# Nanobody swaps against 4a-hydroxytetrahydrobiopterin dehydratase

Target, 4a-hydroxytetrahydrobiopterin dehydratase from Prochlorococcus: MWNERESPLRIEKRFEFDQYSKISKFMGEIEKLCKERDIYPNISFGKNFVSLSIFLDNKEISEKEKDFSMDIDKFYLEY

Starting nanobody, numbered sequentially along the chain: QVQLQESGGGLVQPGGSLRLSCAASGFPIKDNDMYWVRQAPEKGLEWVSTIGGKGSEEYYKESVKGRFTVSRDNAKNTLYLQMNSLKPEDAAQYYCATIGGEDFYYARLYRGQGTQVTVSS

Backbone model:
Amino acid sequence: MWNERESPLRIEKRFEFDQYSKISKFMGEIEKLCKERDIYPNISFGKNFVSLSIFLDNKEISEKEKDFSMDIDKFYLEY
Amino acid sequence: QVQLQESGGGLVQPGGSLRLSCAASGFPIKDNDMYWVRQAPEKGLEWVSTIGGKGSEEYYKESVKGRFTVSRDNAKNTLYLQMNSLKPEDAAQYYCATIGGEDFYYARLYRGQGTQVTVSS
């Protein structure tokens, strides 16, 4: 599962990569998923990582955010 | 040191069954999401199944639902994949994996070396 954080309530995860070209592909898949699910994380990335934060608006994680985070994990597993 | 070692692969006929094992060391699987992925010749890696760390929720790729069952034995720190009704398209190198770190703050992909499943027609 992704890390739960407070102030503000969110789930987040940082993914490490060994090649920048894999980050470009990963970001493309995220963009498609964001459009499909209407969830737009805060995203930061650098030469060797992508970090995502999904804000929960003071609510418990719902099935929607859980499914989204799991699909991001699947993209990473297939690299 | 995180290590994952798969076993239990082999040659089966279509319709047959195999049970894969993944022995984990260096971390407790009970607190981590665990995954099965596979790679067929000339194909990329493909997600197969997930078992969740907290609630042990099971998730499956649509094409294996009803045929494959993921499970784990936390006391043995071992992940399993029961594969029934095997089809030629299931033939692949199967890997167990986890995405984690010491505190999940810095996620890394950990994957074993895999075990081969061959389905002869």
């Amino acid at each position: 599962m992704w890390n739960e954080r407070e102030s503000p309530l969110r789930i987040e995860k940082r993914f490490e990569f060994d090649q920048y070209s894999k980050i470009s592909k990963f970001m493309g898949e995220i963009e498609k998923l964001c459009k499909e699910r209407d969830i737009y994380p805060n995203i930061s990335f650098g030469k060797n990582f992508v970090s995502l934060s999904i804000f929960l608006d003071n609510k418990e994680i719902s099935e929607k955010e859980k499914d989204f985070s799991m699909d991001i994990d699947k993209f990473y597993l297939e690299y | 040191q995180v290590q994952l070692q798969e076993s239990g692969g082999g040659l089966v006929q279509p319709g047959g069954s195999l049970r894969l094992s993944c022995a984990a060391s260096g971390f407790p699987i009970k607190d981590n999401d665990m995954y099965w992925v596979r790679q067929a010749p000339e194909k990329g890696l493909e997600w197969v199944s997930t078992i969740g760390g907290k609630g042990s929720e099971e998730y499956y790729k649509e094409s294996v639902k009803g045929r494959f069952t993921v499970s784990r034995d936390n006391a043995k720190n071992t992940l399993y994949l029961q594969m029934n009704s095997l089809k030629p398209e299931d033939a692949a190198q199967y890997y167990c994996a986890t995405i984690g770190g010491e505190d999940f703050y810095y996620a890394r992909l950990y994957r074993g070396q895999g075990t081969q499943v061959t389905v002869s027609s």

All structures and changes in binding were predicted by a computational model, not measured.

## 1. D33L/Y59V

D33L/Y59V ranked far lower than the starting design, the first template. Binder Asp33, in CDR1, had rested against target Met1 and hydrogen-bonded to its backbone, while Tyr59, in CDR2, lay on target Met70. Leucine cannot make that bond and valine has less reach, so either loss may have mattered. The mutant could not be placed reliably on the target.

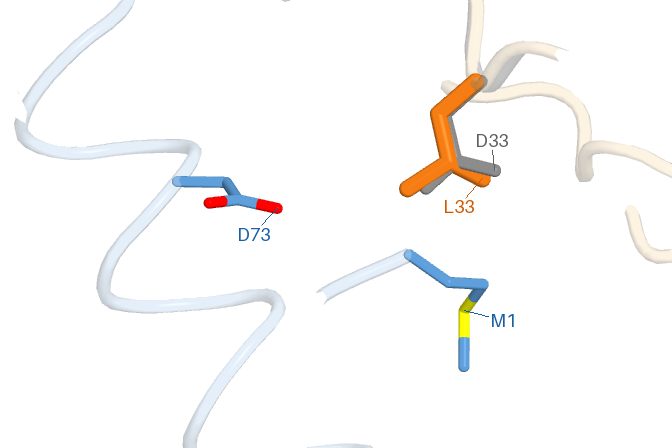
D33L overlaid on the template's pose near target Met1 and Asp73, with the old side chain gray, the new one orange and target residues blue. Each close-up shows one of several predicted models, with close polar atoms joined by dashes; the description keeps to bonds found in a majority of the models.

## 2. D33R/Y59W/Y105T

D33R/Y59W/Y105T was computed to be strongly unfavorable. Arginine might have relieved the like-charge pairing of binder Asp33 with target Asp73, but no dependable pose emerged. The larger side chains at 33 and 59 may have fitted poorly against target Met1 and Met70. Binder Tyr105, in CDR3, had only grazed the target's strands.

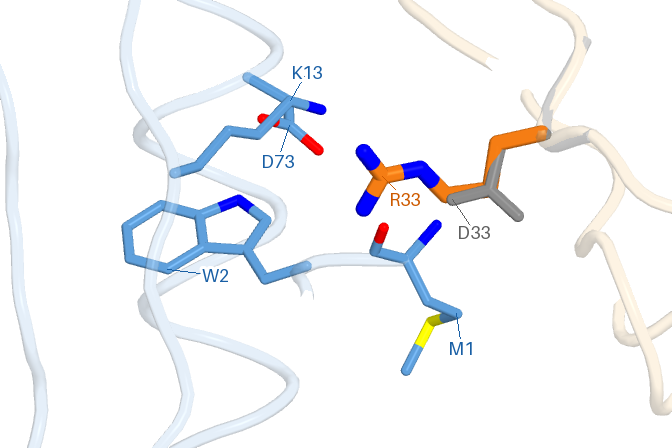
D33R overlaid on the template's pose, with target Met1, Trp2, Lys13 and Asp73.

## 3. D33N/E57N/Y105G

The mutant D33N/E57N/Y105G ranked worse. Binder Glu57, in CDR2, had formed a salt bridge with target Lys66, which neutral asparagine cannot replace, and glycine may have loosened CDR3. With the new pose uncertain, neither effect could be separated from that of neutralizing Asp33.

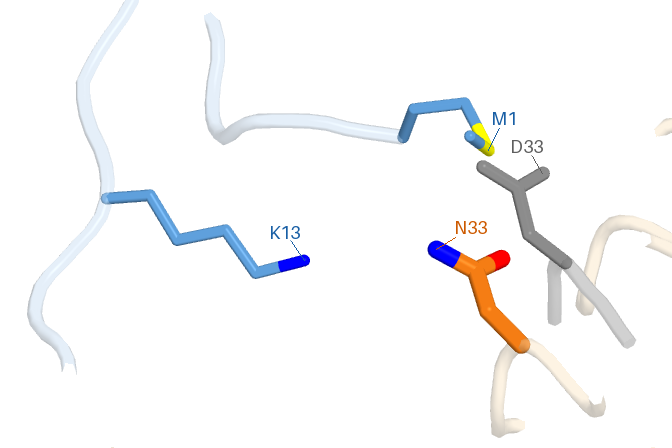
D33N beside target Met1 and Lys13.

## 4. Y35R/L109Y

Y35R/L109Y was predicted to bind much more weakly. Binder Tyr35, in CDR1, had hydrogen-bonded to target Asp73 and leaned on Leu77, while Leu109, in CDR3, covered target Tyr76 and Leu77. The mutant's placement was unresolved, but a charged group and a bulkier ring plausibly suited this largely nonpolar helical patch poorly.

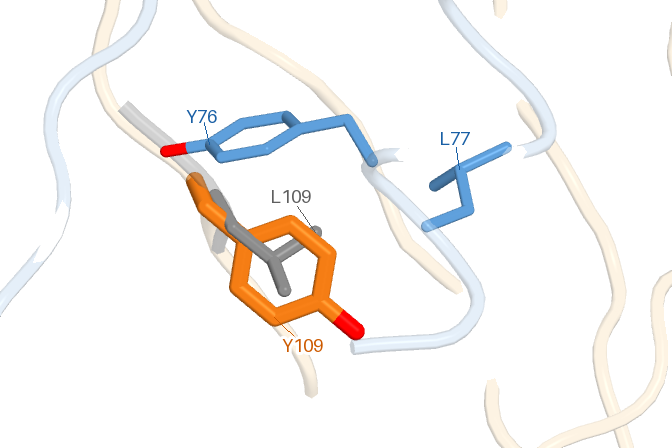
L109Y superimposed on the template's pose, with target Tyr76 and Leu77.

## 5. Y35L/L109F

With Y35L/L109F, the design ranked far lower. Both new side chains were hydrophobic, yet no reliable complex resulted. Hydrophobicity alone seemed insufficient: leucine gave up the binder's ring and its hydroxyl bond to target Asp73, and phenylalanine may have crowded target Tyr76.

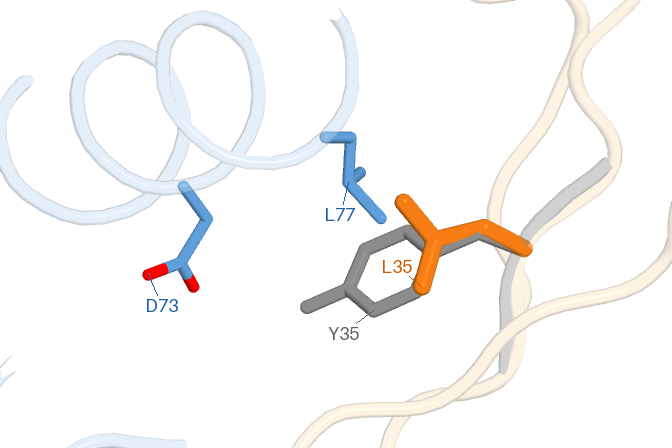
Y35L superimposed on the template's pose, with target Asp73 and Leu77.

## 6. A97I/F104Y

The CDR3 pair A97I/F104Y ranked far worse. Binder Ala97 had only brushed target Leu77, and Phe104 had no lasting contact, so the old contacts did not explain the drop or the uncertain pose. Branched isoleucine may have disturbed the base of the loop.

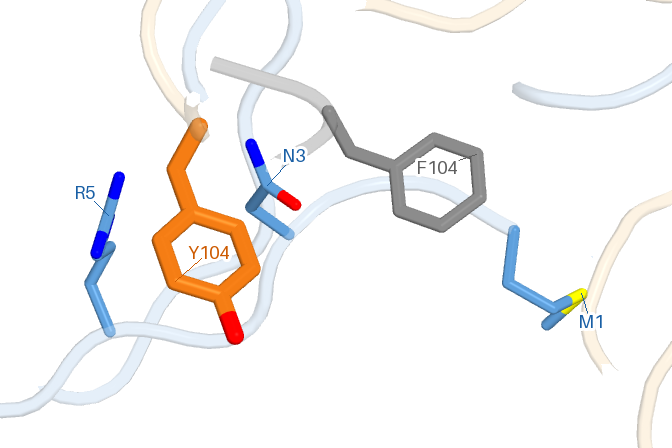
F104Y overlaid on the template's pose, with target Met1, Asn3 and Arg5.

## 7. A107N/L109A

A107N/L109A was predicted to bind much more tightly and became the template. In CDR3, Asn107 lay against target Arg14 and Glu16, whereas alanine had touched Lys13, and it kept the main-chain pairing with Glu16. Ala109 gave up leucine's packing, but the backbones of both new residues hydrogen-bonded to target Tyr76. Framework Arg111 gained a bond to the backbone of target Leu77, while binder Tyr106 lost its packing against Arg14. A smaller residue at 109 may have let the loop settle closer, though neither swap was tested alone.

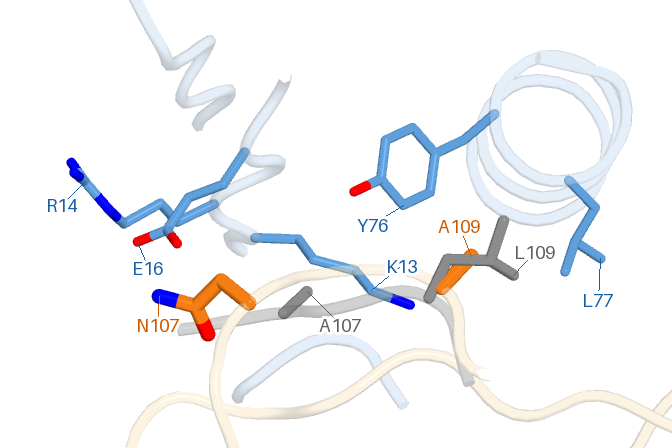
A107N/L109A among target Lys13, Arg14, Glu16, Tyr76 and Leu77.

## 8. E102R/R108W

E102R/R108W ranked far below the new template. Reversing the charge at CDR3 position 102 removed a salt bridge with target Arg5, and Trp108 merely skimmed target Tyr76, as arginine had. The pose shifted, binder Asp33 and Lys54 came off target Met1, and Arg111 lost its bond to Leu77, suggesting a disruption that spread across the interface.

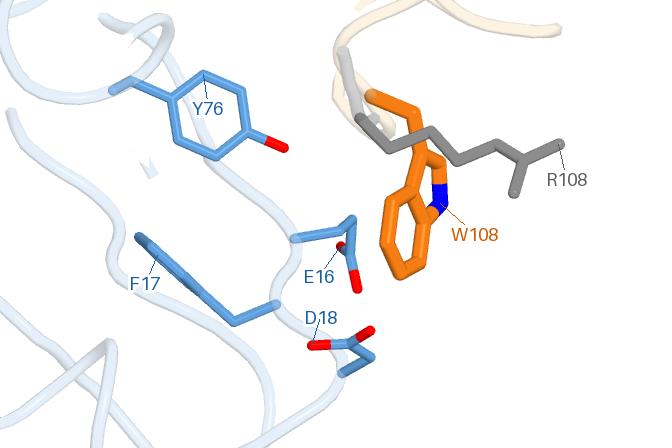
R108W near target Glu16, Phe17, Asp18 and Tyr76.

## 9. Y105E

The single swap Y105E ranked higher and was kept. Neither side chain held a steady contact with the target, but binder Glu102 gained packing against target Asn3. The benefit was probably indirect, perhaps through loop shape or added negative charge near the target's basic strand residues.

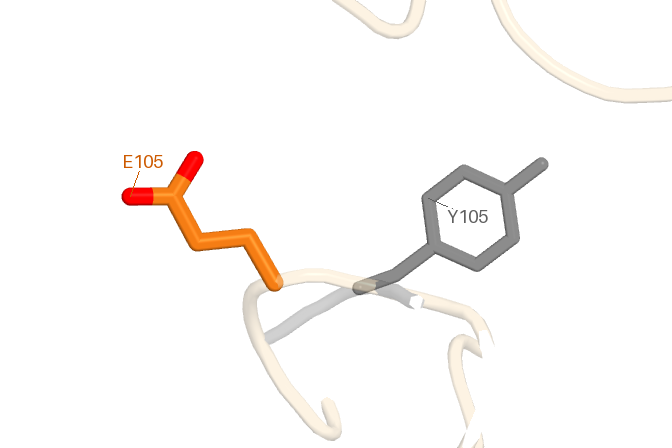
Y105E, with no target residue close enough to be drawn.

## 10. D33M/I99M

D33M/I99M was computed to be highly unfavorable. Binder Ile99, in CDR3, had nestled among target Lys13, Asp73, Tyr76 and Leu77, and Asp33 had touched Met1. The mutant had no trustworthy pose. Flexible methionine may have filled the space at 99 less well than compact isoleucine, although losing Asp33 could also have been responsible.

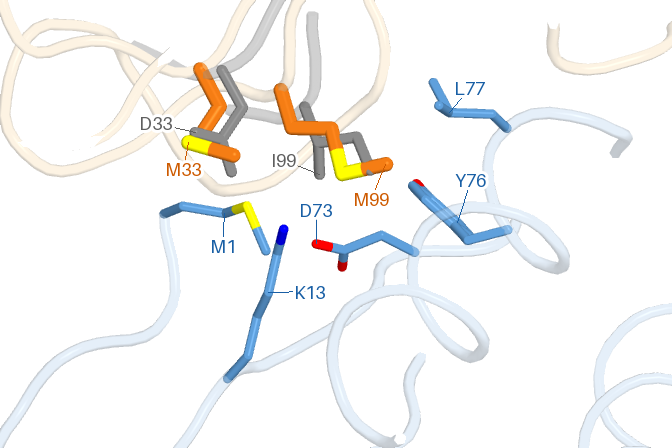
D33M/I99M with target Met1, Lys13, Asp73, Tyr76 and Leu77.

## 11. E102D/A109L

E102D/A109L ranked lower. The shorter Asp102 retained the salt bridge to target Arg5 but lost glutamate's hydrogen bond and packing with Asn3. Restored Leu109 added contact with target Tyr76, while binder Arg111 lost its bond to Leu77. The extra packing apparently did not offset those losses.

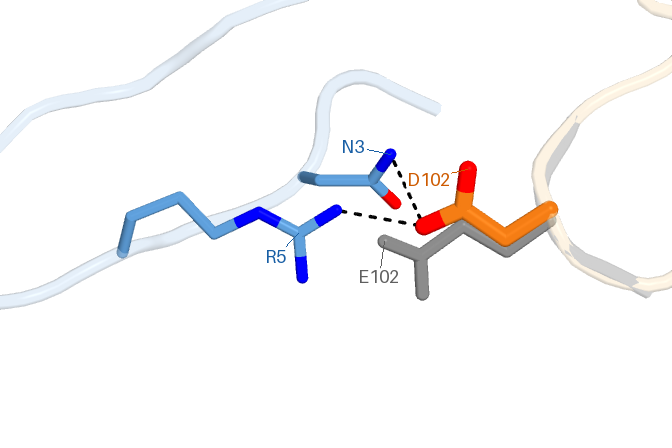
E102D beside target Asn3 and Arg5.

## 12. Y35M

On its own, Y35M was predicted to bind much more weakly. Binder Tyr35 had offered a hydroxyl to target Asp73 and a rigid ring to Leu77; methionine had neither, and the pose became uncertain. This isolated swap suggested that losing Tyr35 had also hurt mutants 4 and 5.

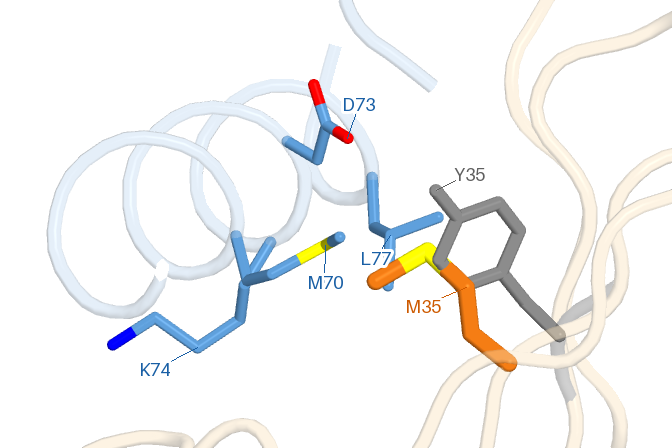
Y35M facing target Met70, Asp73, Lys74 and Leu77.

## 13. P28K/G52E/Y106R

P28K/G52E/Y106R ranked better, and all three swaps entered the template. In CDR2, Glu52 formed a salt bridge with target Lys66 where glycine had made no stable contact. CDR1 position 28 stayed off the target, and CDR3 Arg106 only brushed target Glu16, like the tyrosine before it. The new charge pair was the likeliest contributor, but it was not isolated.

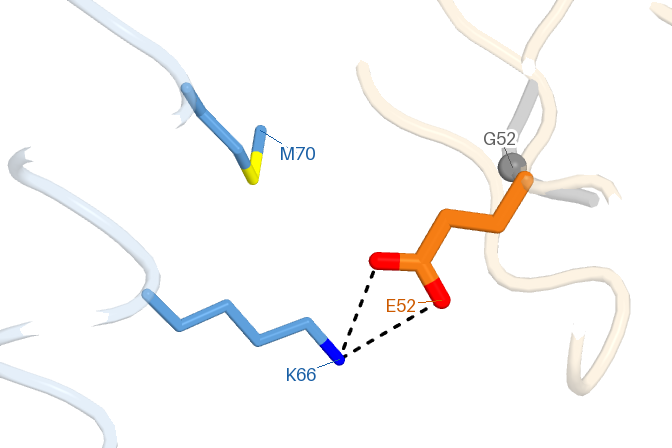
G52E near target Lys66 and Met70.

## 14. G101Q/E102D

G101Q/E102D was computed to be favorable and was carried forward. Unlike glycine, Gln101 hydrogen-bonded to target Asn3. Asp102 let go of Asn3 and Arg5, but binder Glu105 took over the hydrogen bond and salt bridge, and Arg106 settled against target Arg14. Binder Ile99 lost contact with Lys13, and Asn107 lost its packing against Arg14 and a bond to Glu16. The handover within CDR3 may explain why E102D fared differently here than in mutant 11.

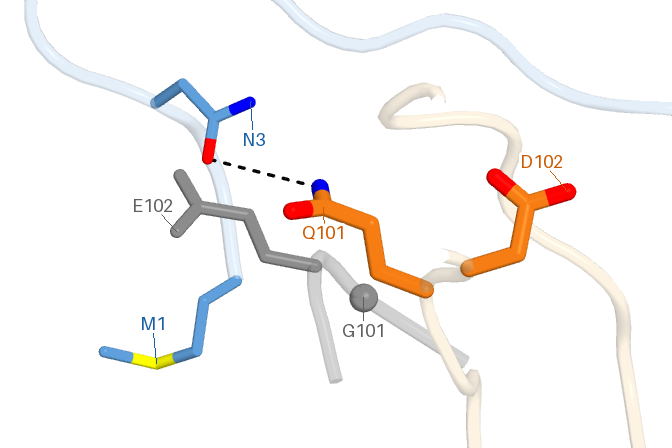
G101Q/E102D with target Met1 and Asn3, the previous binder overlaid on the new pose.

## 15. Q101E/N107S/A109L

Q101E/N107S/A109L ranked worse. Glu101 still bonded to target Asn3, but binder Glu105 no longer did. Ser107 preserved the main-chain bonds while lacking asparagine's side-chain bond to the backbone of target Arg14. Leu109 added contact with target Leu77, which apparently failed to compensate for the lost polar contacts.

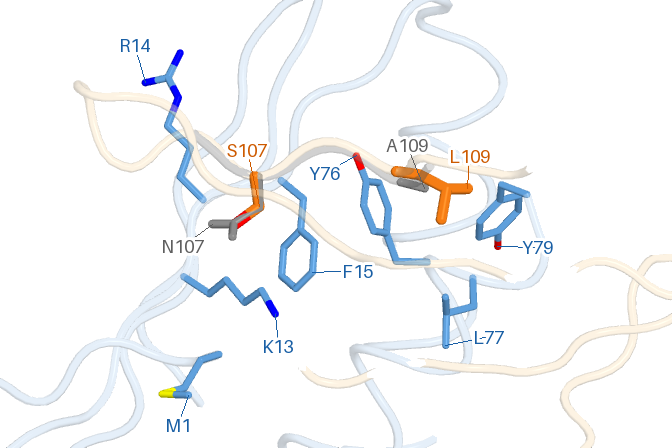
N107S/A109L with target residues including Lys13, Arg14, Tyr76 and Leu77.

## 16. I99L/A109I

I99L/A109I ranked far lower. Leu99 kept target Tyr76 and Leu77 but lost contact with Asp73. Ile109 touched target Tyr76 and Tyr79 but lacked alanine's backbone hydrogen bond to Tyr76. Side-chain shape, at either or both positions, seemed to matter more than hydrophobic bulk.

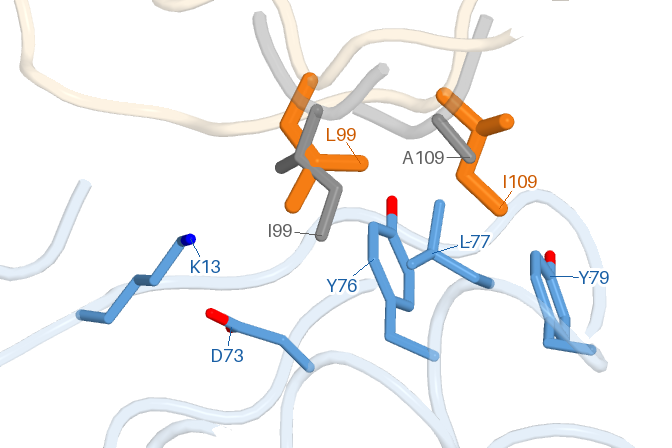
I99L/A109I with target Lys13, Asp73, Tyr76, Leu77 and Tyr79.

## The best design and what the predictions favored

Mutant 14 was the best overall and ranked far higher than the start, carrying P28K/G52E/G101Q/E102D/Y105E/Y106R/A107N/L109A.

Final nanobody: QVQLQESGGGLVQPGGSLRLSCAASGFKIKDNDMYWVRQAPEKGLEWVSTIEGKGSEEYYKESVKGRFTVSRDNAKNTLYLQMNSLKPEDAAQYYCATIGQDDFERNRAYRGQGTQVTVSS

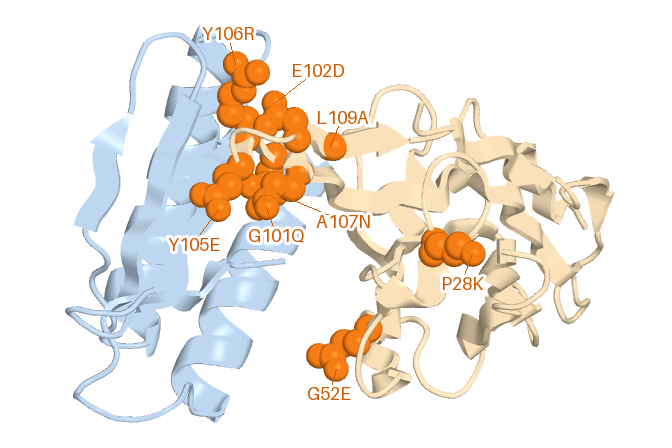
The final complex, with the target pale blue, the binder pale orange and side chains that differ from the start as orange spheres.

In this confidently predicted interface, the target's helical face was held by residues present from the start: Tyr35 on Leu77, Ile99 on Asp73, Tyr76 and Leu77, Tyr59 on Met70, and framework Leu45 and Trp47 on Glu78 and Lys74. The predictions favored keeping these aromatic and branched shapes, with a small alanine at 109 bonding through its backbone to target Tyr76.

Elsewhere they favored polar, charge-matched partners: asparagine at 107 pairing with the backbone of target Arg14 and Glu16, glutamine at 101 for Asn3, glutamate at 105 for Asn3 and Arg5, and glutamate at 52 for Lys66. Most of these preferences came from combined swaps.

The clearest thing to avoid was replacing binder Tyr35. The predictions also disfavored mutants that replaced Ile99, enlarged residue 109 or put arginine at 102. Every mutant that replaced binder Asp33 ranked lower too, though always with other swaps, so the predictions favored leaving that acid in place despite its closeness to target Asp73.